Interface changes in a minibinder against a Solirubrobacterales HPt domain-containing protein

The target was an HPt domain-containing protein from Solirubrobacterales.

Target sequence: MHFVELPHLIDVRLDHEGLPAVTVVFDLTTDQIGATLHALRTIREARFANASMSTDEALALRELTSLVDEFADMSYAEATARIETTIARVGVLKDAVAEFGMGRHLEREGDMAAHPIAGALLPALEDLHAEALRAFFDANEASTTPRC

Starting binder sequence: MDEEEEREEKVRELQKFLKKNIPKISDDGIEEFAEKYKEFKRAVFEVVVNADEDDPETQAFIEFFIIIKYYIDRRLNQ

In silico complex, binder last:
Amino acid sequence: MHFVELPHLIDVRLDHEGLPAVTVVFDLTTDQIGATLHALRTIREARFANASMSTDEALALRELTSLVDEFADMSYAEATARIETTIARVGVLKDAVAEFGMGRHLEREGDMAAHPIAGALLPALEDLHAEALRAFFDANEASTTPRC
Amino acid sequence: MDEEEEREEKVRELQKFLKKNIPKISDDGIEEFAEKYKEFKRAVFEVVVNADEDDPETQAFIEFFIIIKYYIDRRLNQ
Repeated sequence: MHFVELPHLIDVRLDHEGLPAVTVVFDLTTDQIGATLHALRTIREARFANASMSTDEALALRELTSLVDEFADMSYAEATARIETTIARVGVLKDAVAEFGMGRHLEREGDMAAHPIAGALLPALEDLHAEALRAFFDANEASTTPRC
Repeated sequence: MDEEEEREEKVRELQKFLKKNIPKISDDGIEEFAEKYKEFKRAVFEVVVNADEDDPETQAFIEFFIIIKYYIDRRLNQ
């Protein structure tokens, strides 16, 4: 019952090839950014330790690494920061936050402070990702199921 | 056309196939879709390992691949 409302905007456009391009925009507070960054770093380290990485995992890890860099570069001078990103990165973000929230990472410095904040975000991130995916597939269906 | 352009064109063609067939996946077509998805995964990876991190087209390929992966995973878990 620690549900967090996450203000957001989902913008869908079609590119030159008719493929939907979805932009996901949402705002996080300074505490949420810090907790998310901690979760992202923790999970990136755990996944780098995996000696038998599949192609899927390698691509997701590339996106996860980009997310870590993006969150690490954010300014904390304001009460909130705006994230403008993609469906794929929302999905990678959601998965990392979910894995962190399972409590497997509660023995490190900073885990106790980050864990409840990240866990409270997870349902909102799941909903955001599902909404963005629905928007993508609705637009894709419209672009490939013509006039009829 | 150099090697990089050939790899990118292969990704574009596979992307078009997957996009066109998502709304109409039937039992008869699911095996071909799955094989094309696996082929797409390999093709995207080959582009990614040779591309700059900031290349927008490469990011679009990764984006589409990850979206399709989530779609297939959800279909299999229904």

All structures and effects on binding were predicted by computer rather than measured.

1. The first variant was E63F+I67L. Binder Glu63 had hydrogen-bonded to target Thr86 and the backbone of Ile87 and Ala88, while binder Ile67 lay against target Ile87, Leu133, Phe136 and Phe137. Predicted affinity fell sharply from the start, and no reliable complex emerged. Phenylalanine cannot supply those hydrogen bonds, a plausible cause, although leucine may also have fitted poorly.

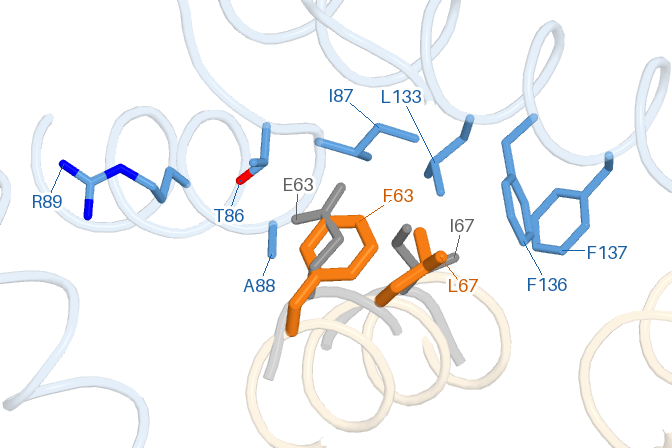
E63F+I67L near target Thr86, Ile87, Ala88 and Phe136, with old side chains gray, new ones orange and target residues blue. Each close-up shows one of several predicted models, with close polar atoms joined by dashes; some don't hold up in repeat predictions, and the text doesn't count them.

2. In V48Q+F65L+K69E, the original valine had touched target Leu59 and Arg62, the phenylalanine Asp56 and Leu59, and the lysine Asp56. The variant was expected to reduce affinity greatly, and its placement was uncertain. Repulsion between the new glutamate and target Asp56 may have contributed.

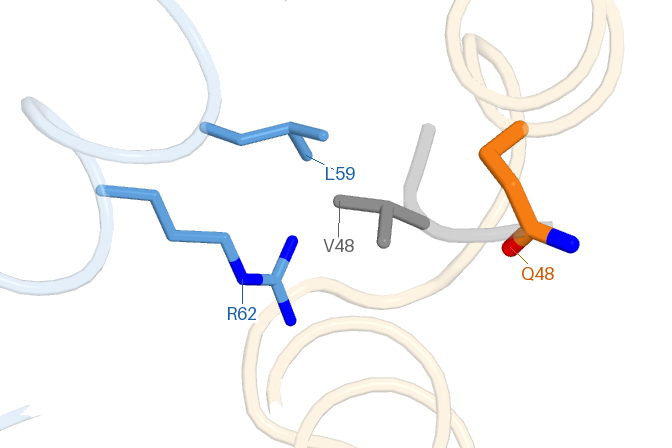
V48Q, overlaid on the earlier design's pose, beside target Leu59 and Arg62.

3. K19S+I22A+Y70S shortened three side chains. The lysine had contacted target Gly18, Leu19, Asn140, Ser143 and Thr144, the isoleucine Phe137, and the tyrosine Gly91, Asp95 and His129. Predicted affinity hardly moved, and the starting design was retained. The alanine still met target Phe137, while both serines only grazed the target, suggesting that the larger side chains were dispensable here or offset by contacts gained elsewhere.

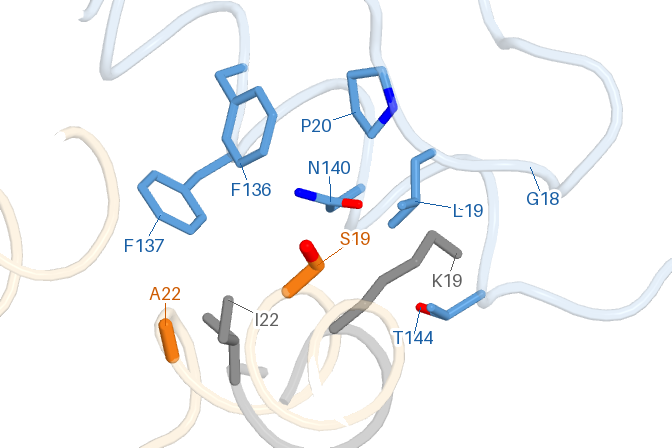
K19S+I22A with target Gly18, Leu19, Phe137 and Asn140.

4. R42N+F65A replaced an arginine without lasting target contact and a phenylalanine resting on target Asp56 and Leu59. Predicted affinity rose substantially, making this the best design so far. The asparagine only brushed target Thr55, and the alanine Leu59, while binder Lys19 gained a hydrogen bond to target Asn140. Removing a bulky ring beside a charged aspartate may have eased the fit, but neither change was tested alone.

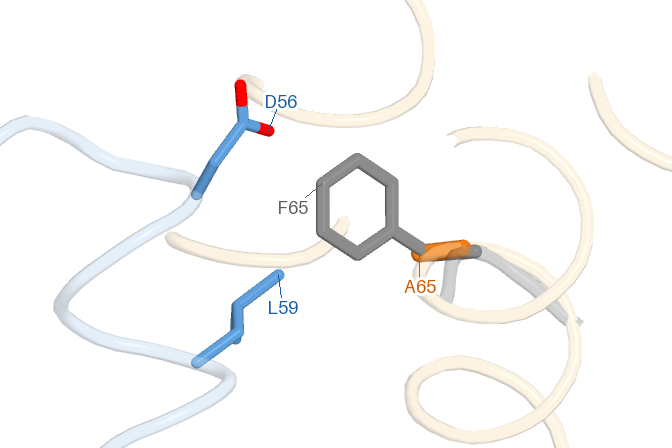
F65A beside target Asp56 and Leu59.

5. K41A+E63N+K69R was built on that design. Binder Lys41 had touched target Thr55 and formed a salt bridge with Asp56, which binder Lys69 also contacted; binder Glu63 had bonded to target Thr86, Ile87 and Ala88. A large fall in predicted affinity followed, with no dependable binding geometry. Loss of the salt bridge was one possible cause.

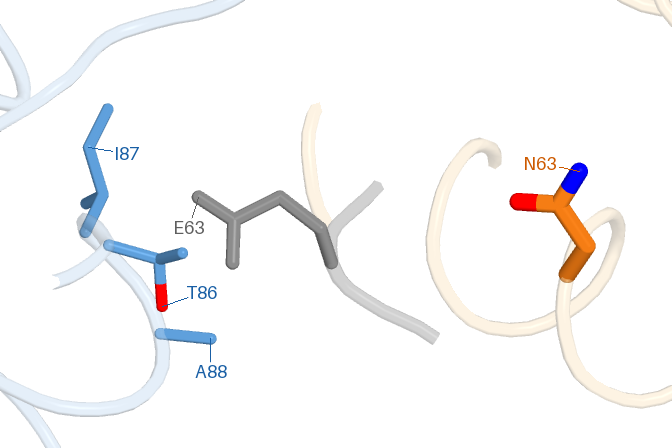
E63N, superimposed on the earlier design's pose, near target Thr86, Ile87 and Ala88.

6. E63F+Y71S removed the same hydrogen-bonding glutamate and a tyrosine lying against target Phe137. The pair was expected to reduce affinity severely, and the binder could not be placed with confidence. Giving up both polar bonds and aromatic packing probably cost too much.

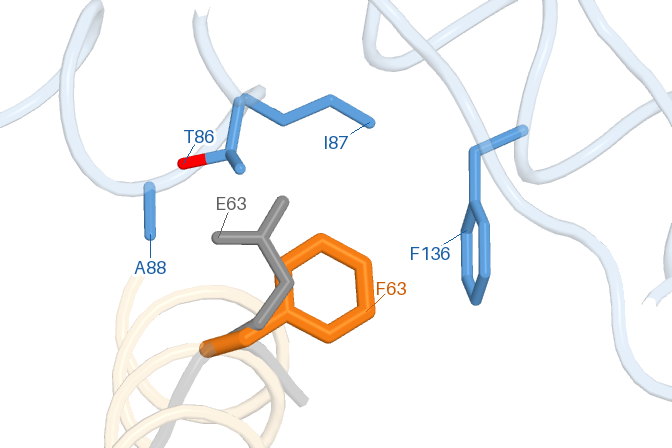
E63F with target Thr86, Ile87, Ala88 and Phe136.

7. E53R+E63F altered a loop glutamate that skimmed target Arg62 and Ser66, along with the glutamate bonded to target Thr86, Ile87 and Ala88. Predicted affinity dropped steeply, leaving no credible complex. All three variants with binder Phe63 had now fared alike, suggesting that a ring suited this site poorly, though each carried another change.

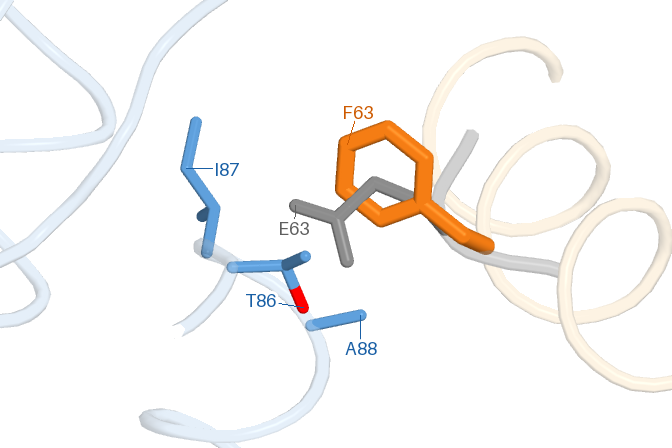
E63F facing target Thr86, Ile87 and Ala88.

8. In P23N+K69R+Y70H, the proline had lacked a steady partner and the lysine had touched target Asp56. The tyrosine had met target His129 and hydrogen-bonded to Asp95 and the backbone of Gly91 and Val92. Predicted affinity fell far below that of the best design so far. The modelled complex was too uncertain to show which change, or combination, was responsible.

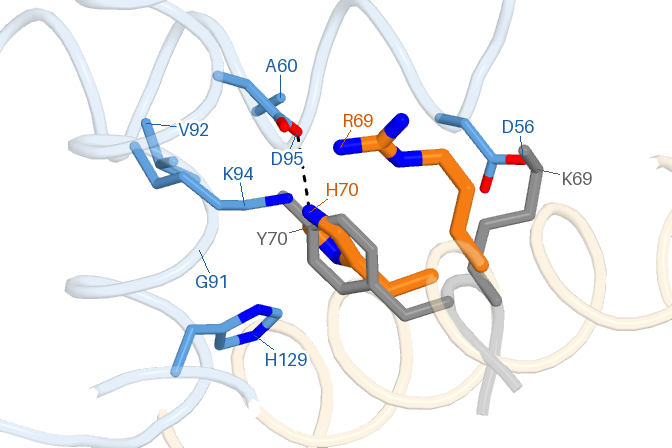
Y70H+K69R among target Asp56, Gly91, Asp95 and His129.

9. N42Y+E53D+F64I changed an asparagine grazing target Thr55, a glutamate grazing Arg62 and Ser66, and a phenylalanine seated against Leu19 and Phe136. These changes were expected to reduce affinity markedly. Binder Asp53 gained a salt bridge to target Arg62, but binder Tyr42 remained peripheral, Ile64 held no steady contact and Lys19 shifted partners. Lost hydrophobic packing at binder position 64 probably outweighed the new charge pair.

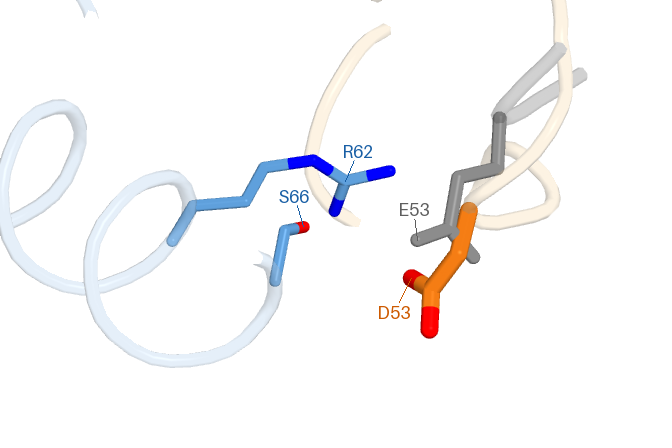
E53D near target Arg62 and Ser66.

10. E63V+I67Q replaced the glutamate bonded to target Thr86, Ile87 and Ala88 and the isoleucine nestled among target Ile87, Leu133, Phe136 and Phe137. Predicted affinity fell heavily, and no trustworthy arrangement was found. Both changes looked chemically mismatched: valine's side chain cannot hydrogen-bond, and glutamine would bring a polar amide into a hydrophobic patch.

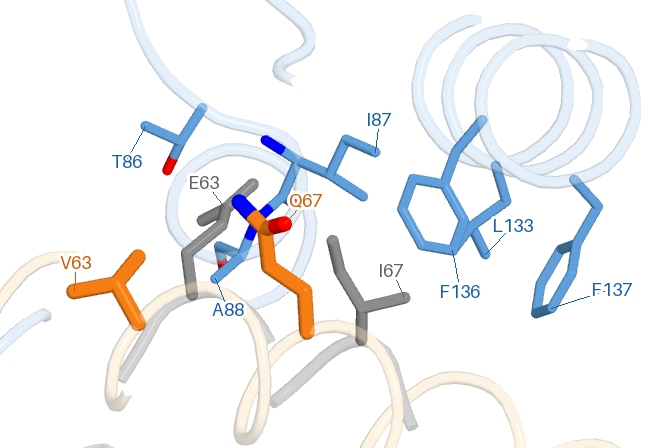
I67Q+E63V with target Thr86, Ile87, Leu133 and Phe137.

11. I22A+I62L+E63D affected an isoleucine on target Phe137, another on target Arg62 and Glu63, and the binder's own Glu63, bonded to target Thr86, Ile87 and Ala88. The variant was expected to reduce affinity greatly, and its position was unresolved. Aspartate keeps the charge with less reach and may have missed those bonds, but the other changes could also have mattered.

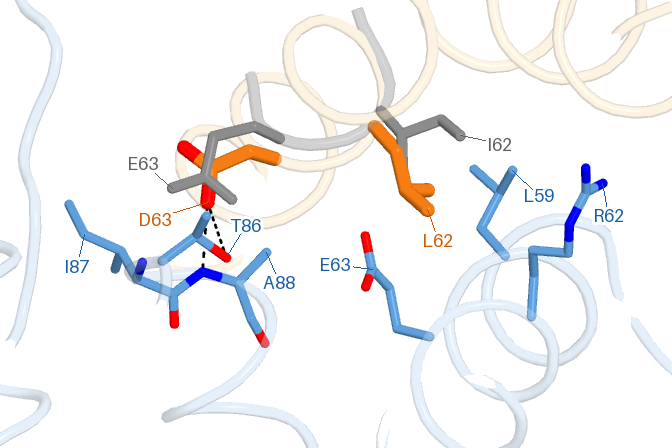
E63D+I62L near target Arg62, Glu63, Thr86 and Ala88.

12. In K19A+F45V+E63N, the lysine had contacted target Gly18, Leu19, Asn140 and Ser143, the phenylalanine Thr55 and Ala58, and the glutamate Thr86, Ile87 and Ala88. Predicted affinity rose, and this became the best design so far. Binder Ala19 kept a backbone hydrogen bond to target Asn140, binder Asn63 bonded to the backbone of target Ala88, and binder Val45 only skimmed target Thr55. Binder Gln15 now lay against target Leu19. Smaller side chains may have let the helices settle better, though no single change could be credited. Since E63N was acceptable here, suspicion for variant 5 shifted toward its lysine changes.

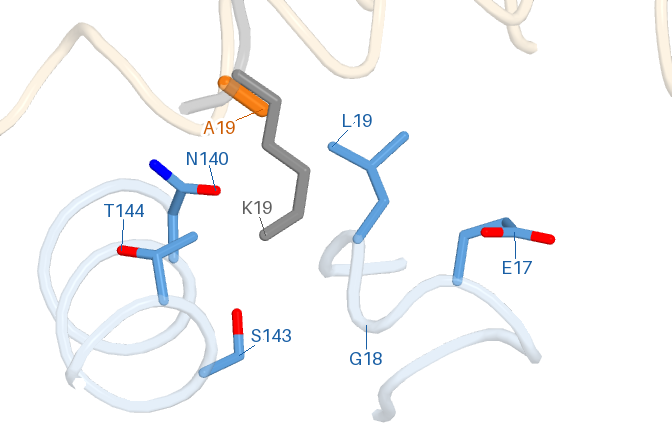
K19A with target Gly18, Leu19, Asn140 and Ser143.

13. N21E+E46Q+Y71A, made on this new background, altered two residues without steady target contacts and the tyrosine against target Phe137. There was a large fall in predicted affinity. The first two positions stayed out of contact and the alanine still reached Phe137, but binder Phe64 lost target Leu19 and binder Ile67 lost target Leu133. The tyrosine ring may have supported the neighbouring hydrophobic packing.

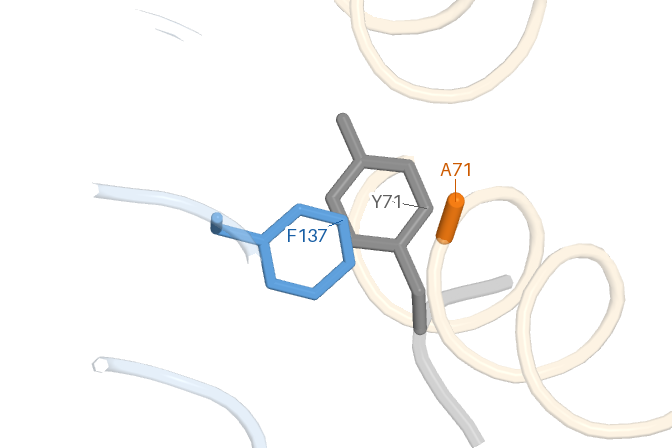
Y71A beside target Phe137.

14. P23N+Q59E+Y70H replaced a proline on target Glu141, a glutamine brushing Arg89, and the tyrosine engaging Gly91, Val92, Asp95 and His129. Predicted affinity was essentially unchanged, and the variant was not kept. The asparagine still met target Glu141, and the histidine shifted to Leu133. The glutamate formed salt bridges with target Arg62 and Arg89, a gain possibly cancelled by repulsion from target Glu63 and the tyrosine's lost hydrogen bonds.

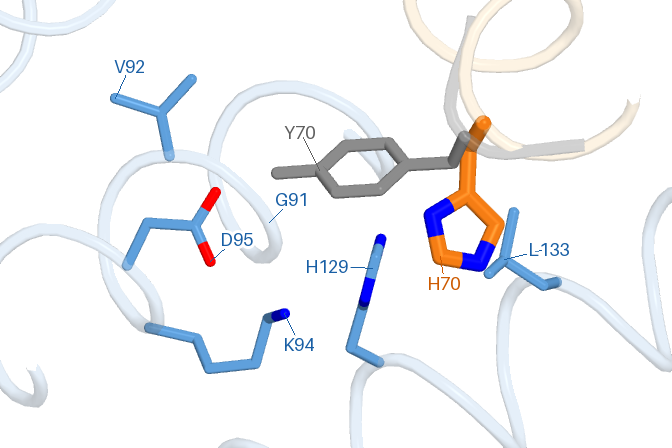
Y70H among target Gly91, Asp95, His129 and Leu133.

15. P23N+S26D changed the proline on target Glu141 and a loop serine with no lasting target contact. Together they were expected to reduce affinity sharply. No reliable complex was obtained, and the original contacts did not explain so large an effect.

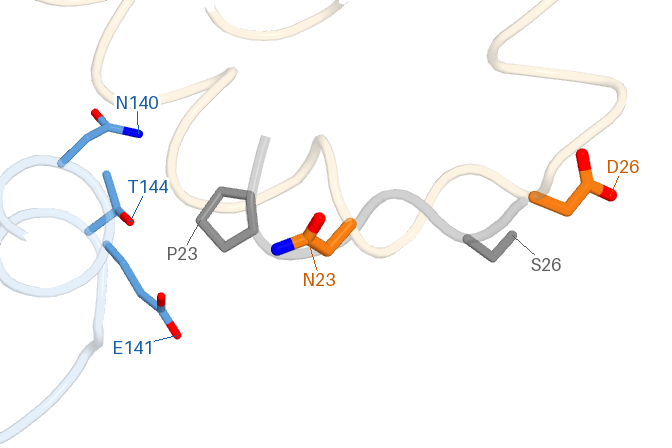
P23N+S26D, overlaid on the earlier design's pose, near target Asn140, Glu141 and Thr144.

16. In Q59E+K69R+D73E, the glutamine had grazed target Arg89, the lysine had touched Asp56, and the aspartate had no steady partner. Predicted affinity stayed about level, so the best design so far stood. Binder Arg69 preserved the contact with target Asp56, and binder Glu73 remained unengaged. Binder Glu59 paired with target Arg89 but again approached target Glu63, so attraction and repulsion may have balanced.

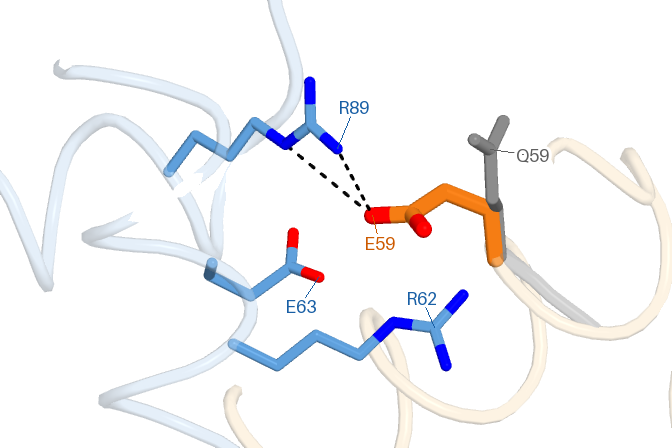
Q59E with target Arg62, Glu63 and Arg89.

17. A19V+P23N replaced the alanine whose backbone bonded to target Asn140 and the proline against target Glu141. Predicted affinity fell. Both contacts survived, and the valine added packing against target Leu19, so the contacts offered no clear explanation.

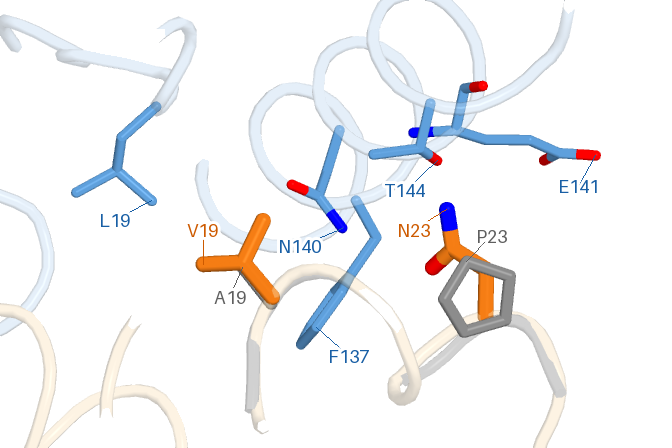
A19V+P23N near target Leu19, Asn140 and Glu141.

18. Q15K+A19V altered the glutamine resting on target Leu19 and the alanine bonded to target Asn140. This variant was expected to reduce affinity strongly. Binder Lys15 formed a salt bridge with target Glu17, but binder Lys16 lost its own. The valine touched target Leu19, while binder Asn63 lost its bond to target Ala88 and binder Ile67 left target Leu133. The new charge pair seemed merely to replace an existing one as the central contacts loosened.

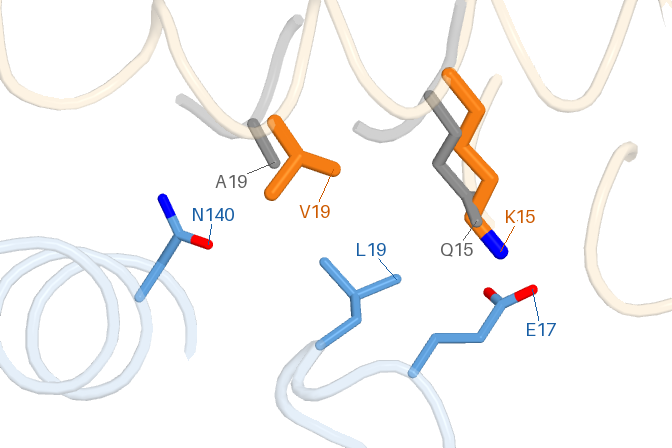
A19V+Q15K with target Glu17, Leu19 and Asn140.

19. A19Y+K41T+E53G changed the alanine bonded to target Asn140, the lysine on Thr55 and Asp56, and the glutamate skimming Arg62. Predicted affinity declined. The tyrosine spread across target Leu19, Pro20, Phe136, Asn140 and Thr144 and bonded to Ser143. The threonine hydrogen-bonded to target Thr55, and the glycine backbone to Arg62. However, target Asp56 lost its salt bridge and its hydrogen bond from binder Tyr37, which may have outweighed these additions.

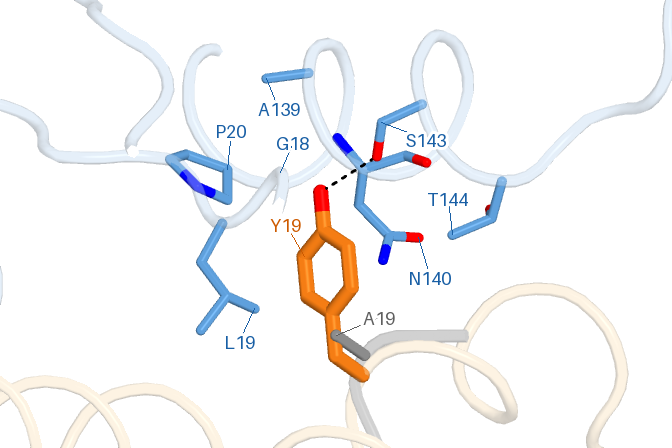
A19Y among target Leu19, Pro20, Asn140, Ser143 and Thr144.

The best design overall was variant 12, carrying K19A+R42N+F45V+E63N+F65A. Its interface was modelled with confidence, and its predicted affinity was far above that of the starting design.

Final binder sequence: MDEEEEREEKVRELQKFLAKNIPKISDDGIEEFAEKYKEFKNAVVEVVVNADEDDPETQAFINFAIIIKYYIDRRLNQ

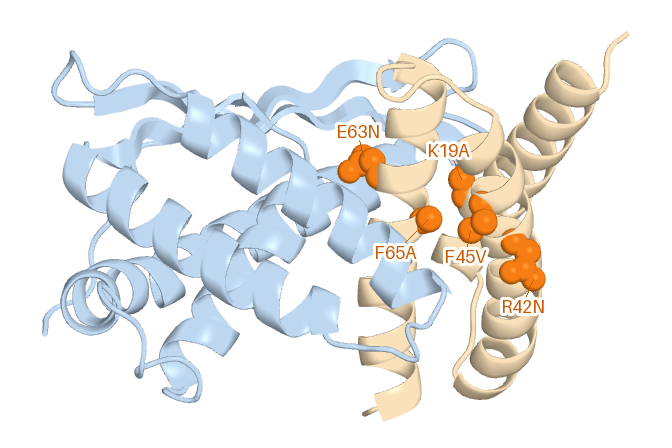
The final complex, with the target pale blue, the binder pale orange and side chains that differ from the start as orange spheres.

The predictions favored a hydrophobic core on the binder's third helix, where Phe64, Ile67 and Tyr71 together covered target Leu19, Ile87, Leu133, Phe136 and Phe137. Every variant altering one of these three fared much worse, although always alongside other changes. Binder position 63 suited asparagine or glutamate, both able to hydrogen-bond to the target backbone at Ala88. Target Asp56 was best served by binder Lys41, Tyr37 and a positive residue at position 69. Binder Tyr70 was well connected but replaceable in some combinations.

Around this core, the predictions favored smaller binder residues: alanine at 19 and 65, asparagine at 42 and valine at 45, each gained as part of a group. They disfavored variants with phenylalanine, valine or aspartate at binder position 63, valine or tyrosine at 19, or no lysine at 41. Extra salt bridges or packing at the edges brought no predicted gain when the hydrophobic core or the contacts with target Asp56 were disturbed.